The target is a MutT/nudix family protein from Mesobacillus.

Target sequence: MNFDTIIEDPLQANVERTIERVAIRAIIMVNNRILLIQSSRGDFKFPGGGLEENESHEECLIREVREETGYIHCIVNDKVGTVTEKKMDEYINNALFQMTSHYYLCDLATDEKQPYNWLGTKLN

Starting minibinder sequence: MSKLAKRILKMIEVEGEPVEMSIEELEKKLNAKVTVLDVYPDPDDGDGENRTVLVDLDKEVVQ

Folding the sequences together gives this model.
């Protein structure tokens, strides 16, 4: 693992509870370019998302990469580090939100993609 | 690990994930070309859309 970093908001007053979440992120190269997701809010992140109960990091990455990019043959390789971000929660007063993101190098076994409009989204 | 991936991870380590940033702003921040690959509905925001983008640092040796 190449890094283990903590980023925190210096104004953490009156913290009554901590909400902890874990995310798993994939570093994917496509023709020497890096694949990122821009959220509807304008946030840029590596493909990935929240770890679910009873799900391995590998299972999470395969699921999230398929959902977010359509690539269905993601191979999870070396873990390269973690980033823990701490900030006051946007929704719950006096709550600290702590997100730990685990970053993995990933390869695409093929360039085969599932159409983006899948799983309940109707083609038109 | 590629040089581009290290630069993006370094940005996240120092500043966190970029928030409310346009593609042009990201291009300037990384000195890179950003191309939109795909657009899809945000699964966590019913009115929003996410974008899959490709970031290319090596469009030439950066001066």
């Amino acid at each position: 693992m190449n890094f283990d970093t903590i980023i925190e908001d210096p104004l953490q007053a009156n913290v009554e509870r901590t909400i902890e979440r874990v995310a798993i992120r994939a570093i994917i190269m496509v023709n020497n370019r890096i694949l990122l997701i821009q959220s509807s809010r304008g946030d840029f992140k590596f493909p990935g998302g929240g770890l679910e109960e009873n799900e391995s990091h590998e299972e999470c990455l395969i699921r999230e990469v398929r959902e977010e990019t359509g690539y269905i043959h993601c191979i999870v390789n070396d873990k390269v580090g973690t980033v823990t971000e701490k900030k006051m929660d946007e929704y719950i007063n006096n709550a600290l939100f702590q997100m730990t993101s685990h970053y993995y190098l990933c390869d695409l076994a093929t360039d085969e993609k599932q159409p983006y409009n899948w799983l309940g989204t109707k083609l038109n | 690990m590629s040089k581009l991936a290290k630069r993006i991870l370094k940005m996240i380590e120092v500043e966190g994930e970029p928030v409310e940033m346009s593609i042009e702003e990201l291009e300037k921040k990384l000195n890179a070309k950003v191309t939109v690959l795909d657009v899809y509905p945000d699964p966590d925001d019913g009115d929003g859309e996410n974008r899959t983008v490709l970031v290319d640092l090596d469009k030439e040796v950066v001066q």

Every structure and binding effect described here was predicted by computation, not measured.

## Trial 1: positions 20 and 49

Mutating the binder's glutamate 20 to proline and glutamate 49 to leucine increased predicted affinity. In its loop, Pro20 exchanged a backbone hydrogen bond to target Asp43 for packing against target Arg41 and Gly42, while Leu49 kept the backbone pairing with target Ser40. Proline may have stiffened the loop, though neither mutation was tested alone. This design became the running best.

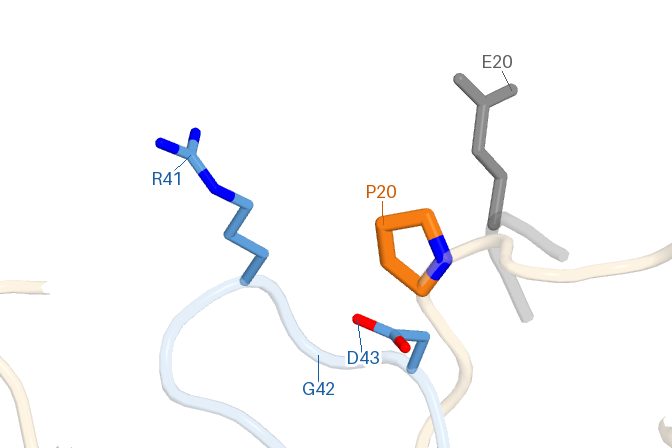
Glutamate 20 to proline near target Arg41, Gly42 and Asp43, with the old side chain gray, the new one orange and target residues blue. In every panel, a dashed line is a polar contact in that particular model; only those that persist from model to model count as bonds in the text.

## Trial 2: positions 40 and 55

Changing tyrosine 40 to glutamine and valine 55 to glutamate was predicted to be very harmful. Tyr40, on the first strand, had covered target Glu68, Thr69, Gly70 and Lys113; glutamine retained only Thr69. On the second strand, Glu55 formed a salt bridge with target Arg33 but lost valine's backbone pairing with target Ile34 and its contact with Leu36. The binder shifted, and both mutations were dropped.

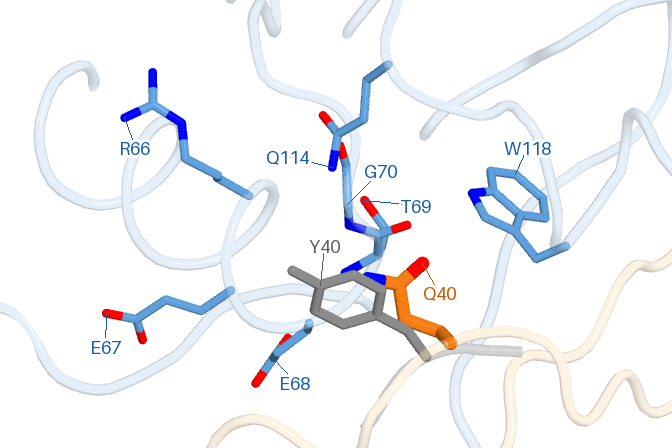
Tyrosine 40 to glutamine beside target Glu68, Thr69 and Gly70.

## Trial 3: position 54

With leucine 54 changed to valine, the design ranked higher and became the running best. The smaller side chain still touched target Arg33 but no longer Val30 or Leu35, and the binder's first helix rearranged its contacts. Lost contacts do not explain a gain; valine's preference for strands may have contributed.

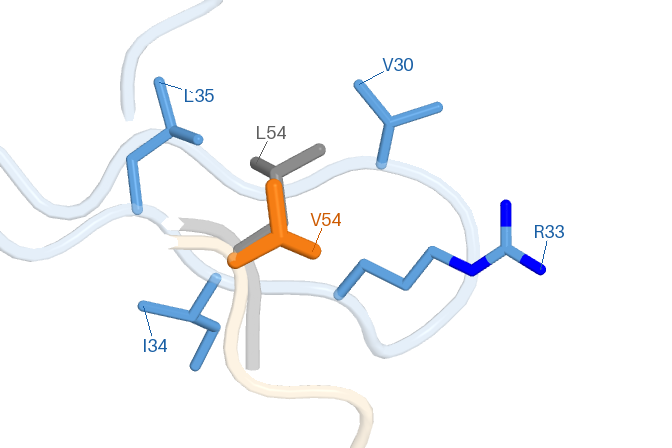
Leucine 54 to valine near target Val30, Arg33 and Leu35.

## Trial 4: position 50

Asparagine 50 to alanine sharply decreased predicted affinity. Asn50 had rested against target Ile37 and hydrogen-bonded to the backbone of target Glu68. Alanine did neither and the binder moved, suggesting that asparagine helped anchor the second strand. Asn50 was retained.

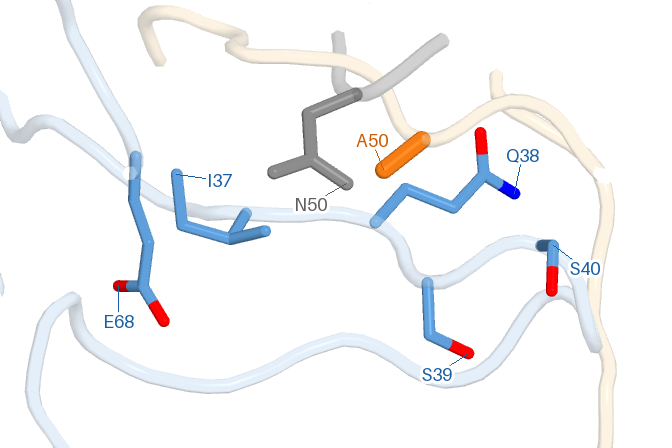
Asparagine 50 to alanine near target Ile37, Ser40 and Glu68.

## Trial 5: positions 15, 26 and 55

Glutamate 15 to aspartate, leucine 26 to proline and valine 55 to leucine together ranked far lower and were discarded. From the first helix, Glu15 had made a salt bridge with target Arg25 and hydrogen bonds to target Tyr103 and the Phe46 backbone. The shorter aspartate held none of these. Pro26 and Leu55 preserved their positions' contacts, although proline may have strained the second helix, and the binder settled differently.

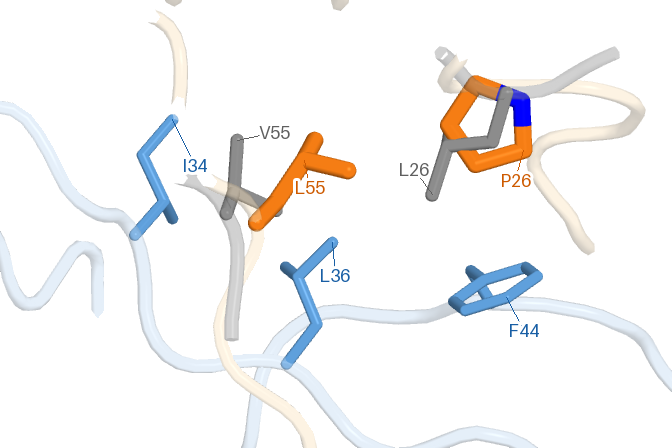
Valine 55 to leucine and leucine 26 to proline near target Ile34, Leu36 and Phe44, with the old binder laid onto the new pose.

## Trial 6: positions 39 and 53

The predicted effect of valine 39 to leucine with valine 53 to lysine was strongly negative. Val53 had paired with the backbone of target Leu36 and nestled against Leu36 and Phe44, a hydrophobic patch probably ill suited to a charge. Lys53 made no lasting contact. The binder adopted another pose, with Leu39 against target Ile37 and Gln38 instead of Lys113. Neither mutation was kept.

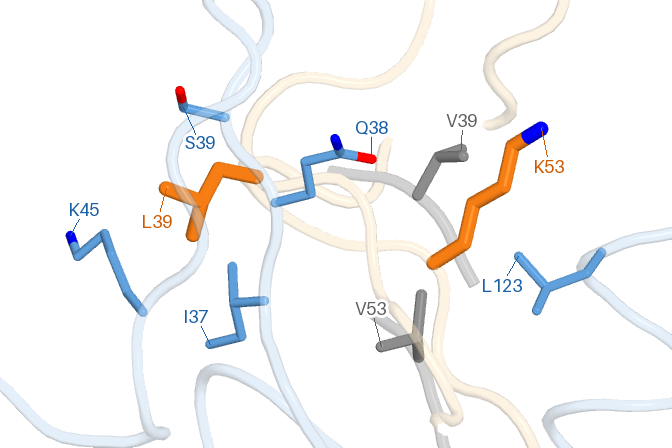
Valine 53 to lysine and valine 39 to leucine near target Ile37, Gln38 and Lys45, with the old binder laid onto the new pose.

## Trial 7: position 49

Leucine 49 to isoleucine decreased predicted affinity, so leucine stayed. The backbone pairing with target Ser40 disappeared as the binder shifted. Glutamate and leucine had both supported that pairing, so isoleucine's branching close to the backbone may have interfered.

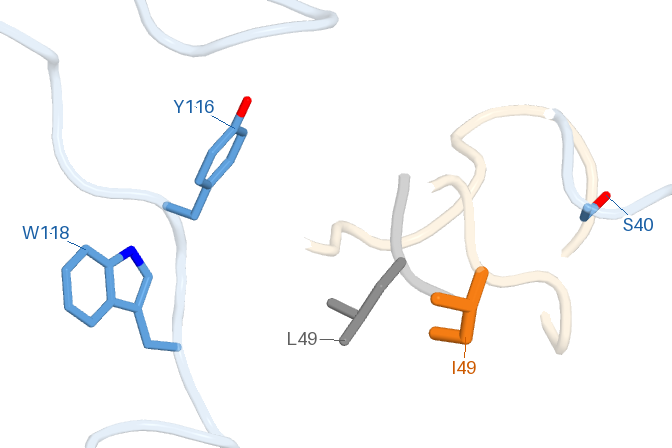
Leucine 49 to isoleucine near target Ser40, Tyr116 and Trp118.

## Trial 8: position 14

Valine 14 to alanine ranked lower and was rejected. Val14 had only grazed target Phe44, too little to explain the result directly. The effect may have been indirect, since the binder moved and its Met11 lost contact with target Ile34 and Phe46.

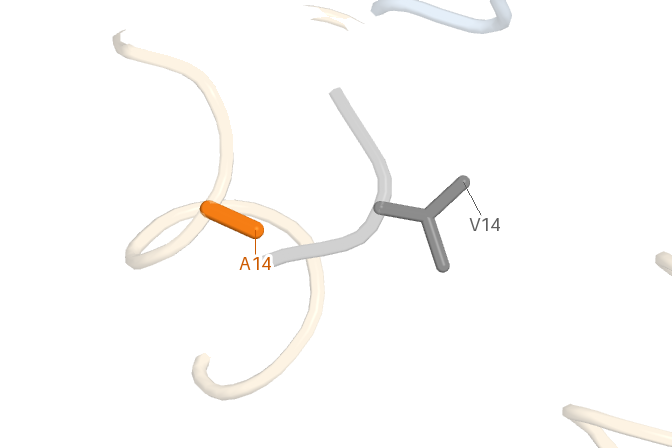
Valine 14 to alanine, with the old binder laid onto the new pose and no target residue close enough to draw.

## Trial 9: positions 4 and 51

Leucine 4 to tyrosine, combined with arginine 51 to glutamine, was predicted to be harmful. Tyr4 gave up leucine's contact with target Met29, while Gln51 kept the hydrogen bonds to target Gln38 but no longer lay against it. The binder was displaced, and either mutation could have been responsible. The running best was unchanged.

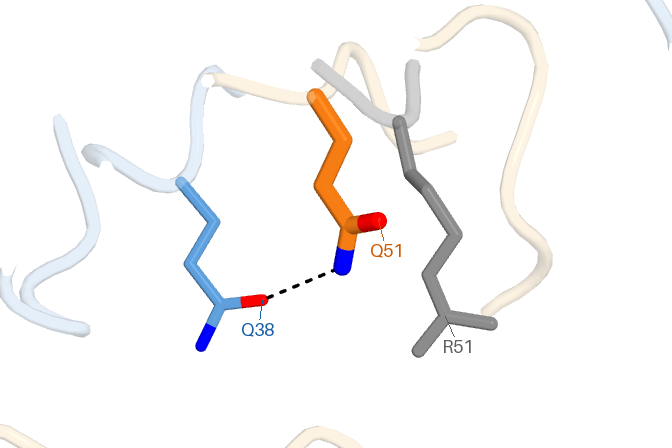
Arginine 51 to glutamine beside target Gln38.

## Trial 10: positions 14, 15 and 20

Predicted affinity fell steeply with valine 14 to threonine, glutamate 15 to aspartate and proline 20 to serine. Thr14 merely brushed target Ile7, and Ser20 added a hydrogen bond to the backbone of target Arg41. Asp15 again lost glutamate's whole polar network, making its shorter reach a likely, though not isolated, cause. All three were dropped.

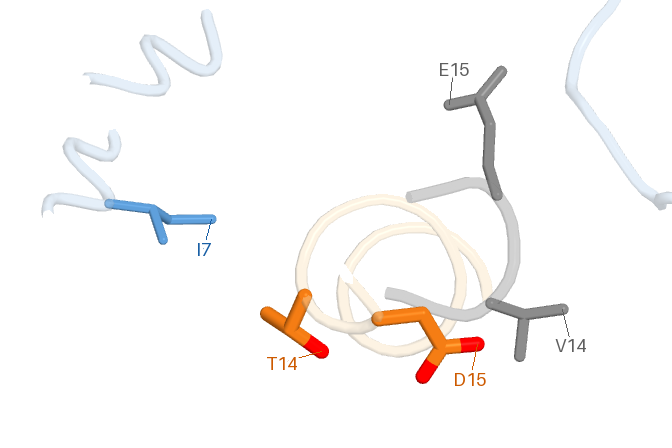
Glutamate 15 to aspartate and valine 14 to threonine, shown with target Ile7 and the old binder laid onto the new pose.

## Trial 11: positions 39 and 55

Valine 39 to tryptophan with valine 55 to serine ranked much lower. Trp39 reached target Trp118 but lost a backbone hydrogen bond to target Lys113. Ser55 lost the pairing with target Ile34 and the hydrophobic contact with Leu36, plausibly loosening the strand. Both valines stayed.

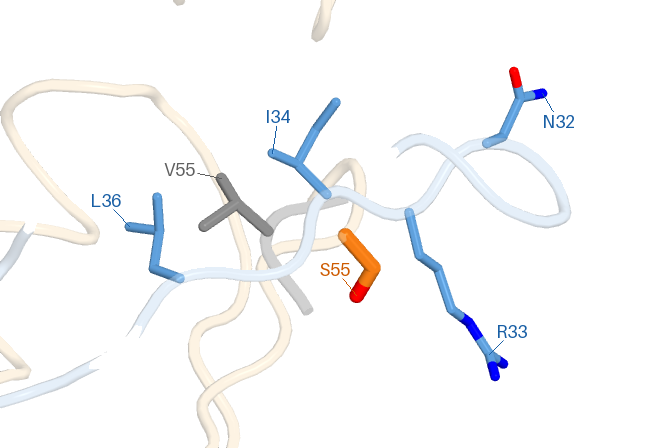
Valine 55 to serine near target Arg33, Ile34 and Leu36.

## Trial 12: position 40

Tyrosine 40 to phenylalanine was predicted to be harmless. The ring lay against target Glu68 and Tyr116, and tyrosine's hydrogen bond to target Gln114 was gone, so the hydroxyl appeared dispensable. With nothing gained, the running best kept tyrosine.

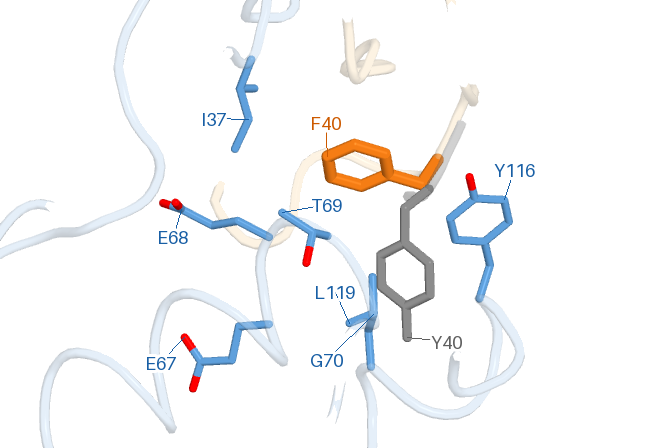
Tyrosine 40 to phenylalanine near target Glu68, Thr69 and Tyr116.

## Trial 13: position 40

Tyrosine 40 to leucine had a large negative predicted effect and was rejected. Leucine touched target Glu68 and Thr69 but not Tyr116, and the binder slipped. Taken with the phenylalanine and glutamine results, this suggested that the site needed a broad aromatic ring rather than hydrophobicity alone.

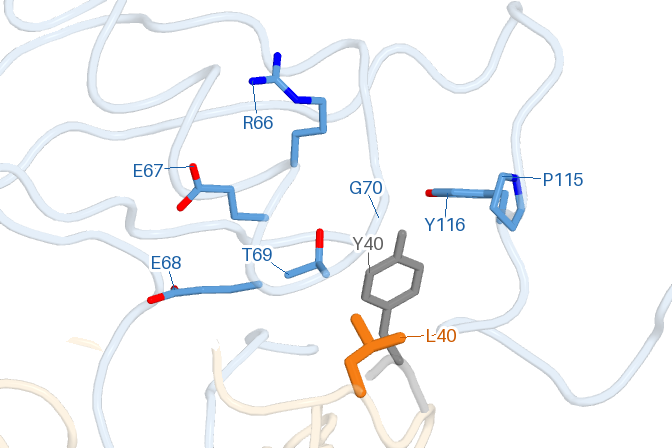
Tyrosine 40 to leucine near target Glu68, Thr69 and Tyr116.

## Trial 14: positions 16, 37 and 51

Glycine 16 to isoleucine, leucine 37 to aspartate and arginine 51 to leucine were together predicted to be helpful, giving a new running best. Ile16 reached target Ile7. Where Leu37 had made little contact, aspartate met target Leu35, hydrogen-bonded to Tyr71 and formed a salt bridge with Lys113. Leu51 kept only the backbone pairing with target Gln38. The new contacts offered a plausible explanation, but no single mutation could be credited.

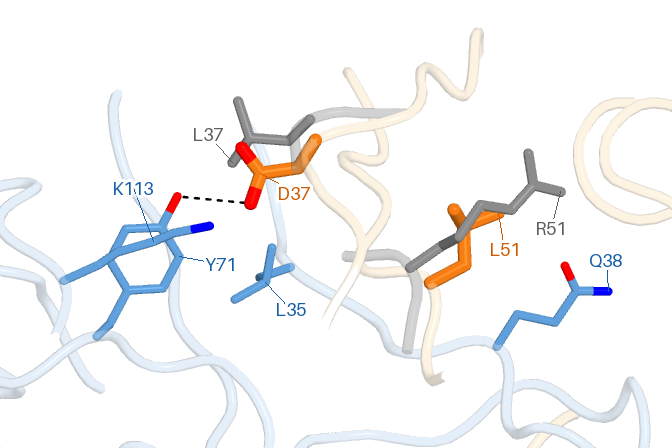
Arginine 51 to leucine and leucine 37 to aspartate near target Leu35, Gln38, Tyr71 and Lys113.

## Trial 15: positions 37 and 51

Aspartate 37 to glutamate with leucine 51 to arginine left predicted affinity about the same. Glu37 preserved the bonds to target Tyr71 and Lys113, suggesting that either acid suited this spot. Arg51 restored side-chain contacts with target Gln38 without evident benefit. The running best stood.

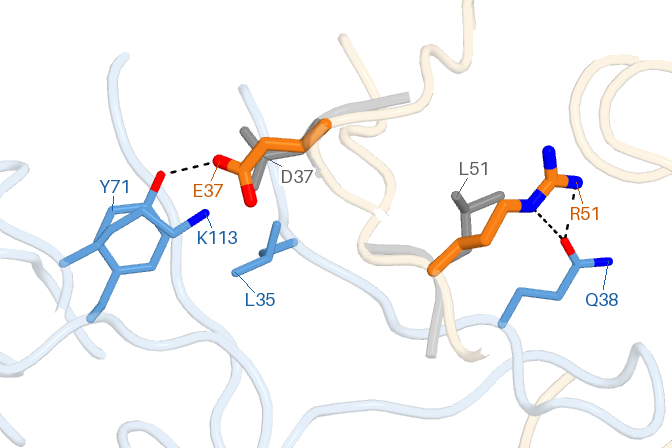
Aspartate 37 to glutamate and leucine 51 to arginine near target Gln38, Tyr71 and Lys113.

## Trial 16: position 4

Leucine 4 to serine ranked about level and was not adopted. Serine lost the contact with target Met29, which therefore seemed to matter little. That loss alone was thus unlikely to explain the earlier result with Tyr4 and Gln51.

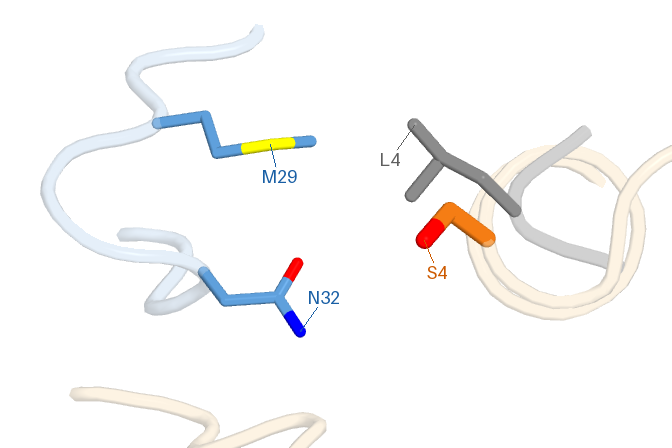
Leucine 4 to serine near target Met29 and Asn32.

## Trial 17: positions 5, 18 and 22

The predicted effect of alanine 5 to valine, proline 18 to valine and serine 22 to threonine was neutral. Val5 added a contact with target Phe3, while Val18 stayed against target Asp43 and Thr22 only skimmed target Phe44, much like the residues they replaced. None was carried forward.

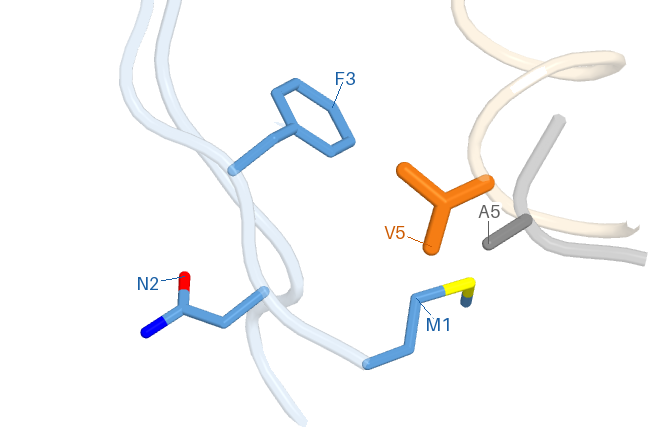
Alanine 5 to valine near target Met1, Asn2 and Phe3.

## What the predictions favored

The best design, from trial 14, carried Ile16, Pro20, Asp37, Leu49, Leu51 and Val54. It ranked far higher than the start and had a confidently predicted interface.

Final sequence: MSKLAKRILKMIEVEIEPVPMSIEELEKKLNAKVTVDDVYPDPDDGDGLNLTVVVDLDKEVVQ

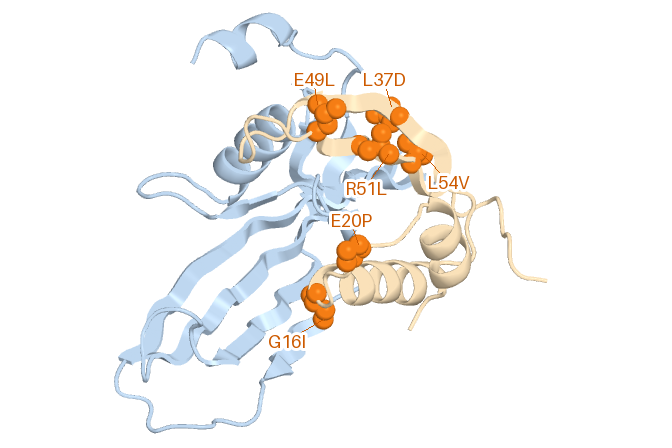
The final complex, with the target pale blue, the binder pale orange and side chains that differ from the start as orange spheres.

The predictions favored a binder strand paired with the target's backbone at Ile34, Leu36 and Gln38, with valines at binder positions 53 and 55 against target Leu36. On the first helix, hydrophobic Ile8, Met11 and Ile12 covered target residues including Phe3, Ile34 and Phe46, while Glu15 had the length to reach target Arg25 and Tyr103.

Single mutations gave the clearest preferences in the binder: an aromatic ring at 40 near target Tyr116, asparagine over alanine at 50, leucine over isoleucine at 49, valine over leucine at 54 and valine over alanine at 14. Combined mutations also supported an acid at 37, facing target Tyr71 and Lys113.

The models argued against removing the ring at 40 and, less conclusively because other mutations came along, against shortening Glu15 or placing charged or polar side chains at 53 and 55.